User: The target is a bacterial PRC-barrel domain-containing protein.

Target sequence: MGEHQRDSEWNVAEWHGKMLVDRNGEKIGKLQDVYVDVENDEPQFGTVKEGFIGRHLTFVPLGGISVGPDDLQVAVSKEQVKDAPNIEQHGDELSQADESVLYHHYELNYTPPNTESGRRLARR

Starting minibinder: NNLTKRERLYYKYKRQIQFYIFYIRRLKFDLANSGGMPAVAVRNKRKRLRRAQRRLARVRRLLAAL

This is the structural model for those sequences.
Amino acid sequence: MGEHQRDSEWNVAEWHGKMLVDRNGEKIGKLQDVYVDVENDEPQFGTVKEGFIGRHLTFVPLGGISVGPDDLQVAVSKEQVKDAPNIEQHGDELSQADESVLYHHYELNYTPPNTESGRRLARR
Amino acid sequence: NNLTKRERLYYKYKRQIQFYIFYIRRLKFDLANSGGMPAVAVRNKRKRLRRAQRRLARVRRLLAAL
């Protein structure tokens, strides 16, 4: 857990609260939480809140992320994010159905979980 | 044996200068290869480039004043 975990978590910890911008540099929203792949702890999605009150979150893929001095630039467009499924937060995991819909929306490969939980993502 | 304030600022400014040099180089490369990029993306990159250049110049002045 020592230096190796700190190096990975250093990247994620420095990301918290930064503005996400899309592939064109257009603002998406402030990063709230990071969801990782449960099998390898690699960041897969970040969340931004819809509105100021509520339990619905918008998930933004973090693949291909570019770190700037003031923001994080993701590889997806703001339009893809606007069209993403609104997912209600019920703890630190998503249902398998929600995970499948999320991955399909972003045209990402969804591998069925090899775990008994049946979940691919967890909030960290 | 803590570093003095001056020494901490020296290393901070050196790191910032290195970051901005590489960041500016990347932005210039992207702008030189901007074929097919939407106009808003080009405009946003030019704004980021100008801001980064100003920040680099400022940090260099701060370092020189130590």

All structures and binding outcomes here are computed predictions, and none has been measured.

The first step makes Y23H, R26N and V40N in the binder. Y23 rests on target G68 and P69, R26 grazes target S66 and V67, and V40 lies against target E26. What happens?

Model: The combination is strongly disfavored by the calculation, so the starting design remains the parent, the one being edited. The variant has no reliably predicted pose. Lost packing at binder positions 23 and 40 may be responsible, but the three effects cannot be separated.

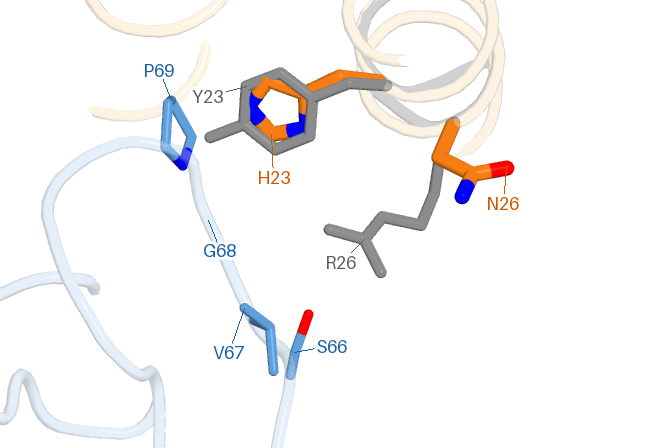
Y23H and R26N overlaid on the parent's pose near target S66 to P69, with old side chains gray, new ones orange and target residues blue. These views use one predicted model apiece and draw its polar contacts as dashes; the text counts only contacts that most of the models share.

User: What about N44H? On the binder's second helix, N44 hydrogen-bonds to target E26 and the backbone of target N24.

Model: It is predicted to weaken binding and is dropped. The variant cannot be placed with confidence. Histidine can form hydrogen bonds too, but its ring probably fails to reproduce the geometry of the smaller amide.

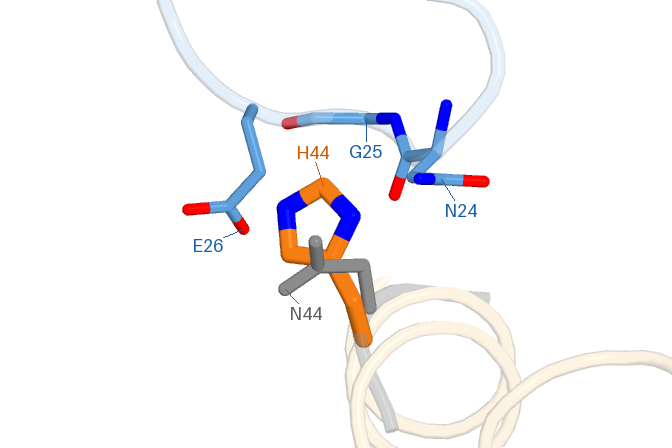
N44H overlaid on the parent's pose beside target N24, G25 and E26.

User: Next come Y23R, N44S and R48H. Y23 covers target G68 and P69, N44 bonds to target N24 and E26, and R48 forms a salt bridge with target D71.

Model: This set underperforms badly in silico, and the parent stays. No dependable pose emerges. An aromatic ring, an amide and a positive charge all leave their sites together, and any of these losses could matter.

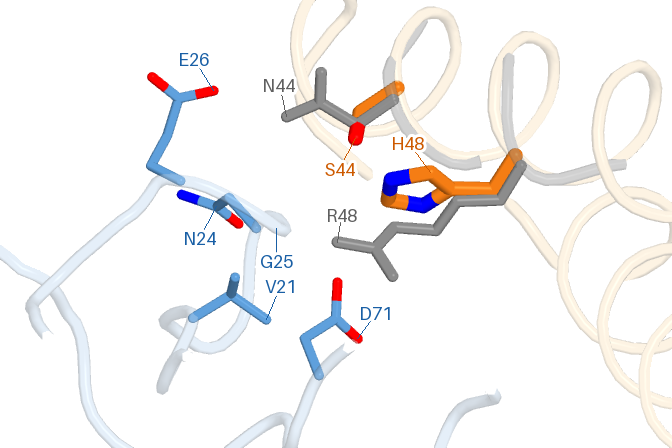
N44S and R48H overlaid on the parent's pose near target N24, E26 and D71.

User: And R48I alone, replacing that second-helix partner of target D71?

Model: It is far inferior by the score and is discarded. Its placement is uncertain, but the single substitution shows how sensitive this position is. Isoleucine is short, branched and uncharged, so it likely leaves the target's carboxylate without a partner.

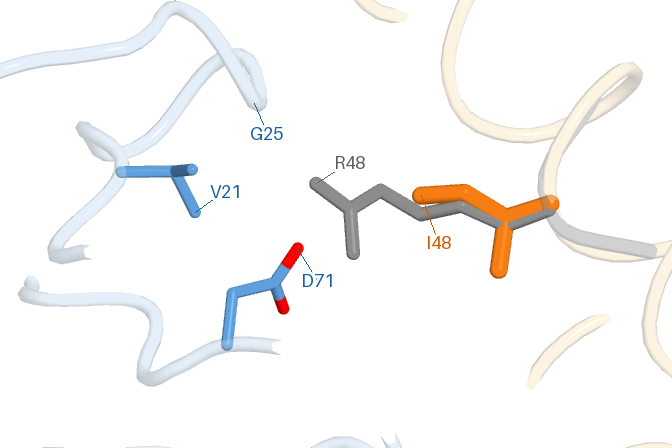
R48I overlaid on the parent's pose near target V21, G25 and D71.

User: Now take P38Y, V40N, A41Q and R55S. P38, in a binder loop, skims target N24. V40 sits against target E26, A41 against target N24, and R55 pairs with target D70.

Model: The calculation heavily disfavors the group, and none of it is kept. There is no trustworthy pose to inspect. Larger side chains might crowd target N24, and serine cannot replace a salt bridge, but neither explanation is isolated.

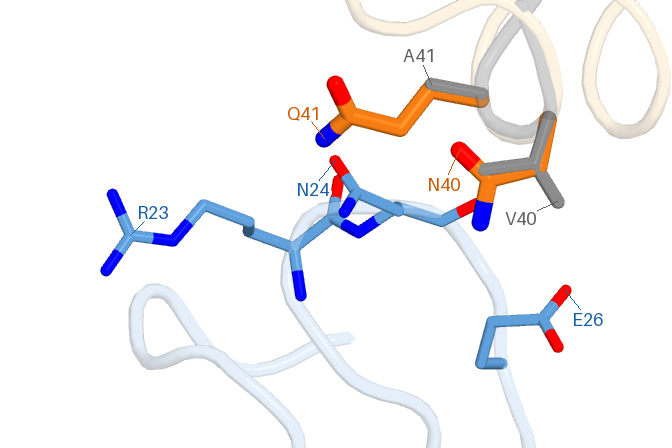
A41Q and V40N overlaid on the parent's pose near target R23, N24 and E26.

User: How do V40H, N44W and K45Q fare? V40 meets target E26, N44 bonds to target N24 and E26, and K45 just reaches target Q73.

Model: They come out about level with the parent, which is retained. H40 only brushes target E26, and Q45 stays marginal at target Q73. W44 lies across target N24, G25 and Q73. Meanwhile, binder R26 gains packing against target S66 and hydrogen bonds to the backbone of target G64 and I65. These contacts may offset the lost N44 bonds.

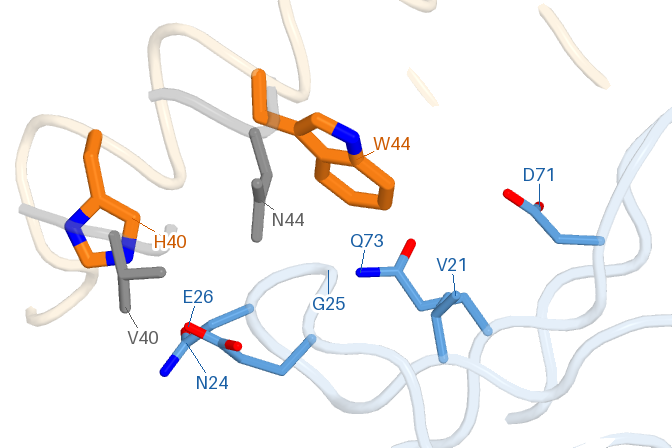
N44W and V40H near target N24, G25, E26 and Q73.

User: What does A41G do, given that the alanine rests against target N24?

Model: Predicted binding is essentially unchanged, and A41 stays. Glycine keeps only a faint contact with target N24, suggesting that the methyl group contributes little.

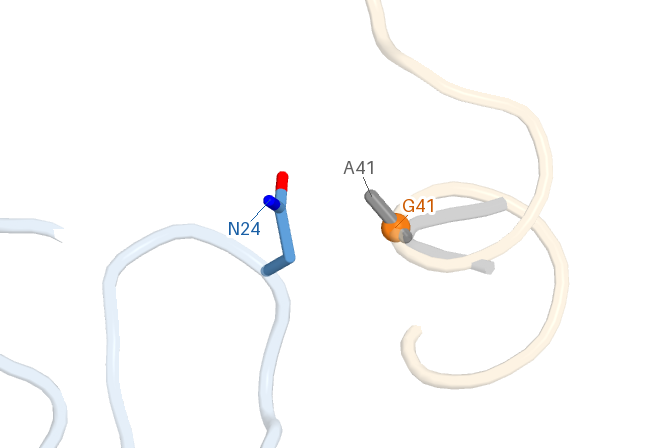
A41G beside target N24.

User: And R26K, on the first helix, where arginine lightly touches target S66 and V67?

Model: The calculation is indifferent, so the parent keeps R26. Lysine grazes only target S66. Either long, positive side chain seems adequate at this edge.

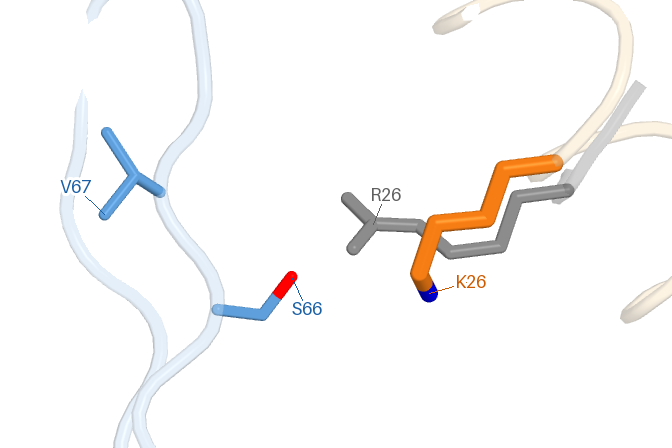
R26K near target S66 and V67.

User: The next step is R55D, at the second-helix arginine that pairs with target D70.

Model: It is predicted to weaken binding greatly and is rejected. No convincing pose is found. Reversing the charge probably turns an attraction to target D70 into repulsion, while also shortening the side chain's reach.

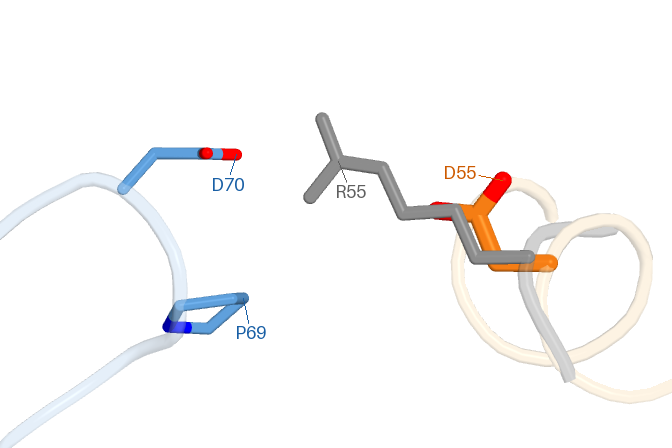
R55D overlaid on the parent's pose near target P69 and D70.

User: What about F19V? This first-helix phenylalanine leans on target P69.

Model: It outperforms the parent in silico and takes its place. Valine hardly reaches target P69, but other contacts appear: binder Y20 hydrogen-bonds to target D70, binder R48 settles against target G25, and binder R51 forms a salt bridge with target D71. Removing the bulky ring may let the helices sit more favorably around the acidic loop.

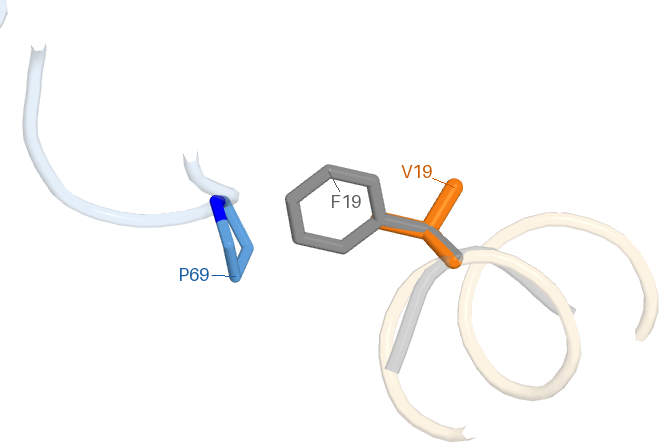
F19V near target P69, with the old binder overlaid on the new pose.

User: On that parent, consider Y23P, R26D, V40L and R51Y. Y23 covers target G68 and P69, R26 now hydrogen-bonds to target S66, V40 contacts target N24 and E26, and R51 bridges target D70 and D71.

Model: The result is much inferior by the score, leaving the F19V design as parent. Its binding geometry is unresolved. Proline could distort the first helix, and R26D and R51Y remove positive charge facing an acidic target, though the blame cannot be apportioned.

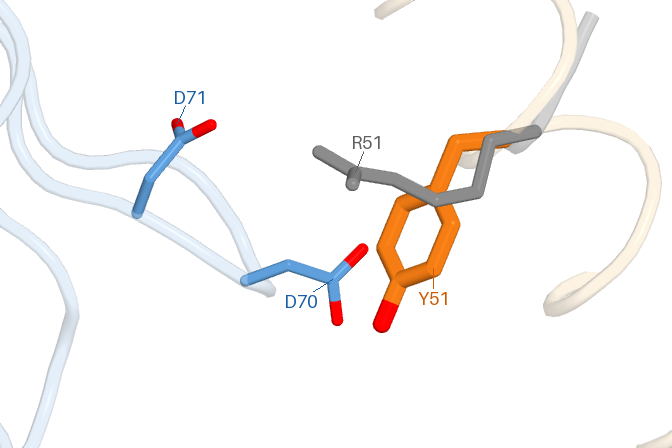
R51Y overlaid on the parent's pose near target D70 and D71.

User: What if V19D replaces the valine that skims target P69?

Model: The calculation favors it, and D19 is carried forward. Aspartate also only skims target P69, while binder Y20 gains packing against target D70. Position 19 apparently needs no hydrophobic contact. The benefit may come through its neighbor, though the contacts do not show why aspartate would encourage that.

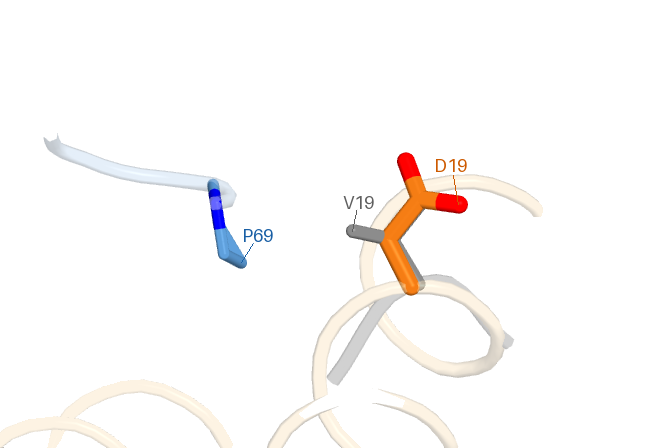
V19D beside target P69.

User: Next is F22A, at a first-helix position with no consistent target contact.

Model: It performs about equally in silico and is not adopted at this step. Alanine makes no lasting contact either, so the ring appears dispensable for predicted binding.

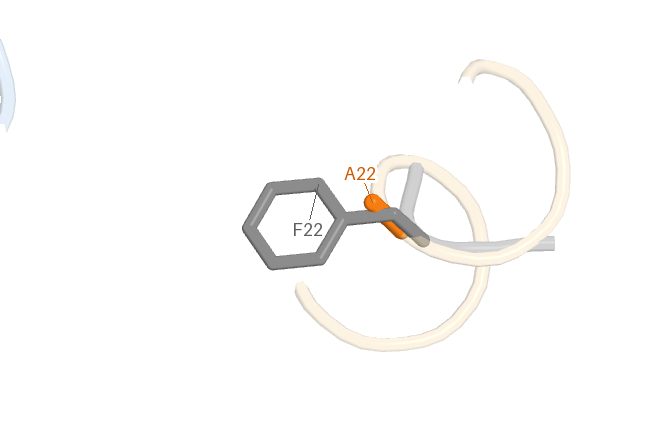
F22A, with no target residue close enough to draw.

User: How about R55H? The arginine both lies against target D70 and forms a salt bridge with it.

Model: It underperforms in silico, so R55 stays. Histidine scarcely reaches target D70, and a new hydrogen bond from binder Y23 to target D71 does not make up the difference. Histidine is shorter and mostly neutral. Together with R55D, this suggests that the position needs reach and positive charge.

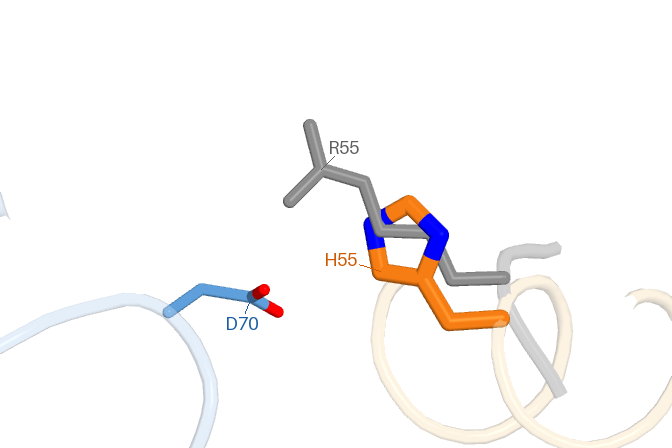
R55H beside target D70.

User: And N2R, in the loop at the binder's N-terminus, where asparagine has no regular target partner?

Model: It roughly ties by the score, and the parent is unchanged. R2 finds no partner either. Extra positive charge seems to offer little this far from the interface.

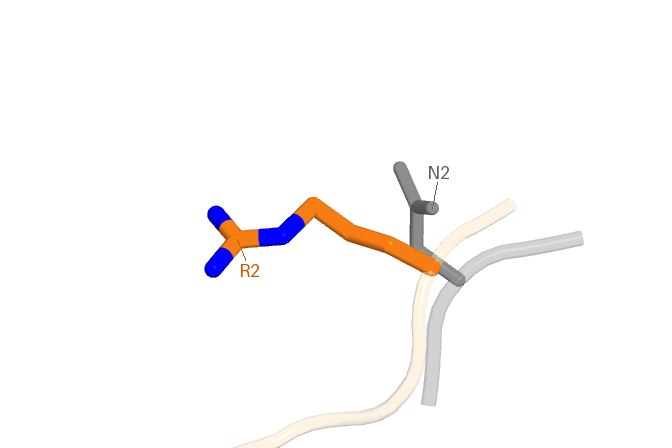
N2R, with no target residue near enough to show.

User: Now come K14R, Y23W, R25A and L27A, all on the first helix. Only Y23 consistently touches the target, at G68 and P69.

Model: Together they are predicted to strengthen binding, and all four enter the parent. W23 rests on target P69, while R14, A25 and A27 make no persistent contact. Binder R48 gains a hydrogen bond to target Q73 and loses one to the backbone of target G25, and binder R26 loses its bond to target S66. Tryptophan's broad face suits a proline ring, making it a plausible contributor, but no variant tests it alone.

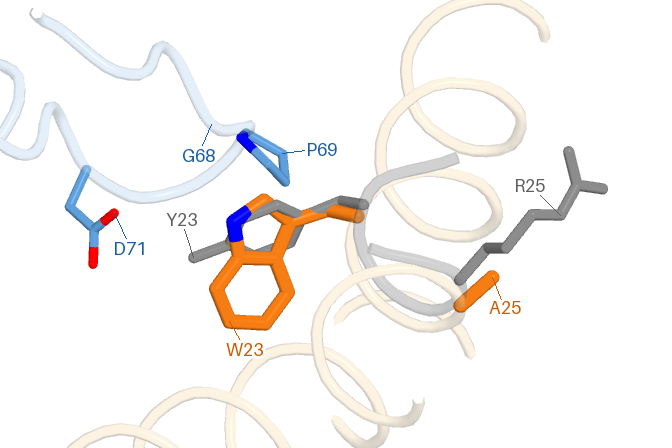
Y23W and R25A, with target G68, P69 and D71.

User: What happens when F22A is combined with K45L and R50A on the second helix? None of the three old residues holds a target contact in this parent.

Model: The trio is superior by the score and becomes the parent. The new residues also lack stable target contacts, so the interface does not explain the gain. Alanine and leucine suit helices and might help the fold. F22A was neutral on an earlier parent, which hints at the other substitutions or a joint effect.

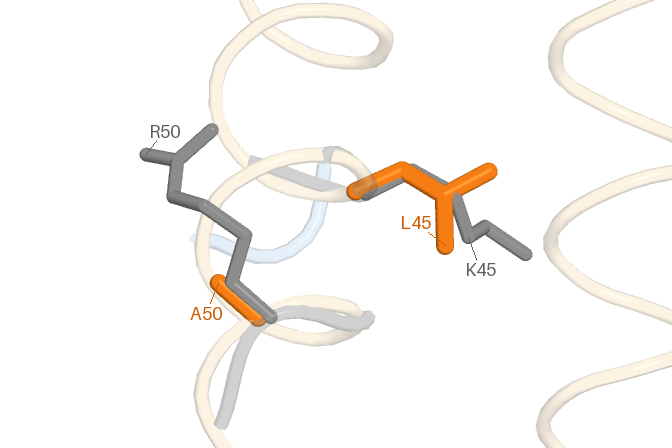
K45L and R50A, with no target residue within drawing distance.

User: What about D19E, lengthening the aspartate that brushes target P69?

Model: The calculation shows no real preference, and D19 stays. Glutamate makes a similarly faint contact with target P69, so the exact length of the acid seems unimportant.

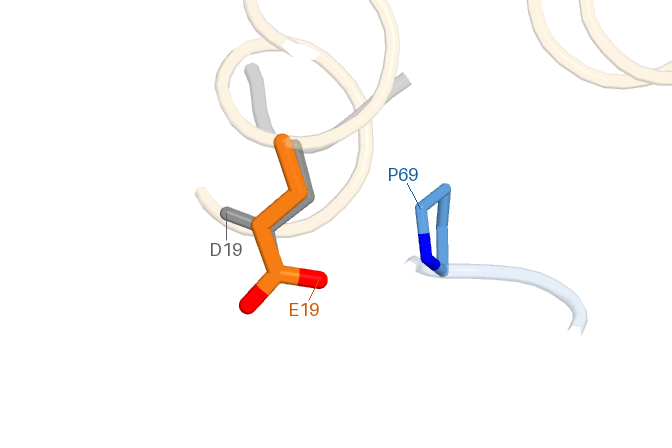
D19E beside target P69.

User: Which design is best overall?

Model: The current parent, which is far superior to the start by the score. It carries K14R, F19D, F22A, Y23W, R25A, L27A, K45L and R50A.

Final sequence: NNLTKRERLYYKYRRQIQDYIAWIARAKFDLANSGGMPAVAVRNLRKRLARAQRRLARVRRLLAAL

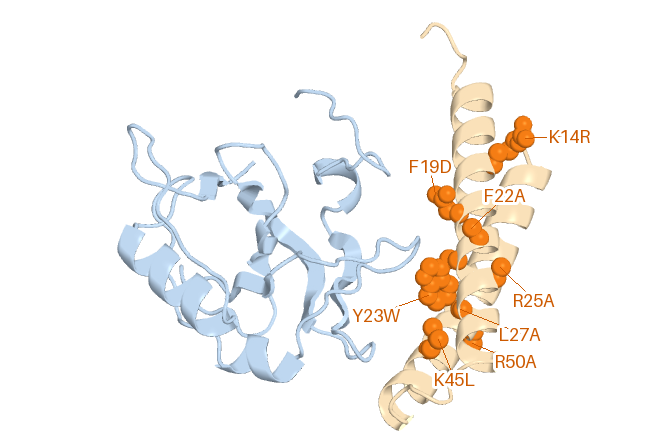
The whole final complex, with the target pale blue, the binder pale orange and side chains that differ from the start as orange spheres.

User: What does this target want from a binder?

Model: The predictions favor long, positive side chains along one helix face, meeting the target's acidic loop. Binder R48 pairs with target D71 and hydrogen-bonds to target Q73, R51 bridges target D70 and D71, and R55 pairs with target D70. Single substitutions support R48 and R55, while the evidence for R51 is less direct.

On the first helix, they favor aromatic Y20 and W23 against target P69, with Y20 also bonding to target D70. Binder position 19 does better with valine than phenylalanine, and better still with an acidic residue. At target N24 to E26, the favored design places compact V40 and A41 beside the hydrogen-bonding N44, although glycine at 41 is tolerated, as is tryptophan at 44 in one combination.

The predictions argue against removing or reversing the charges facing target D70 and D71, and against histidine at binder position 44. Proline within a helix and changes to several anchoring residues at once also look risky, though that evidence comes only from combined substitutions.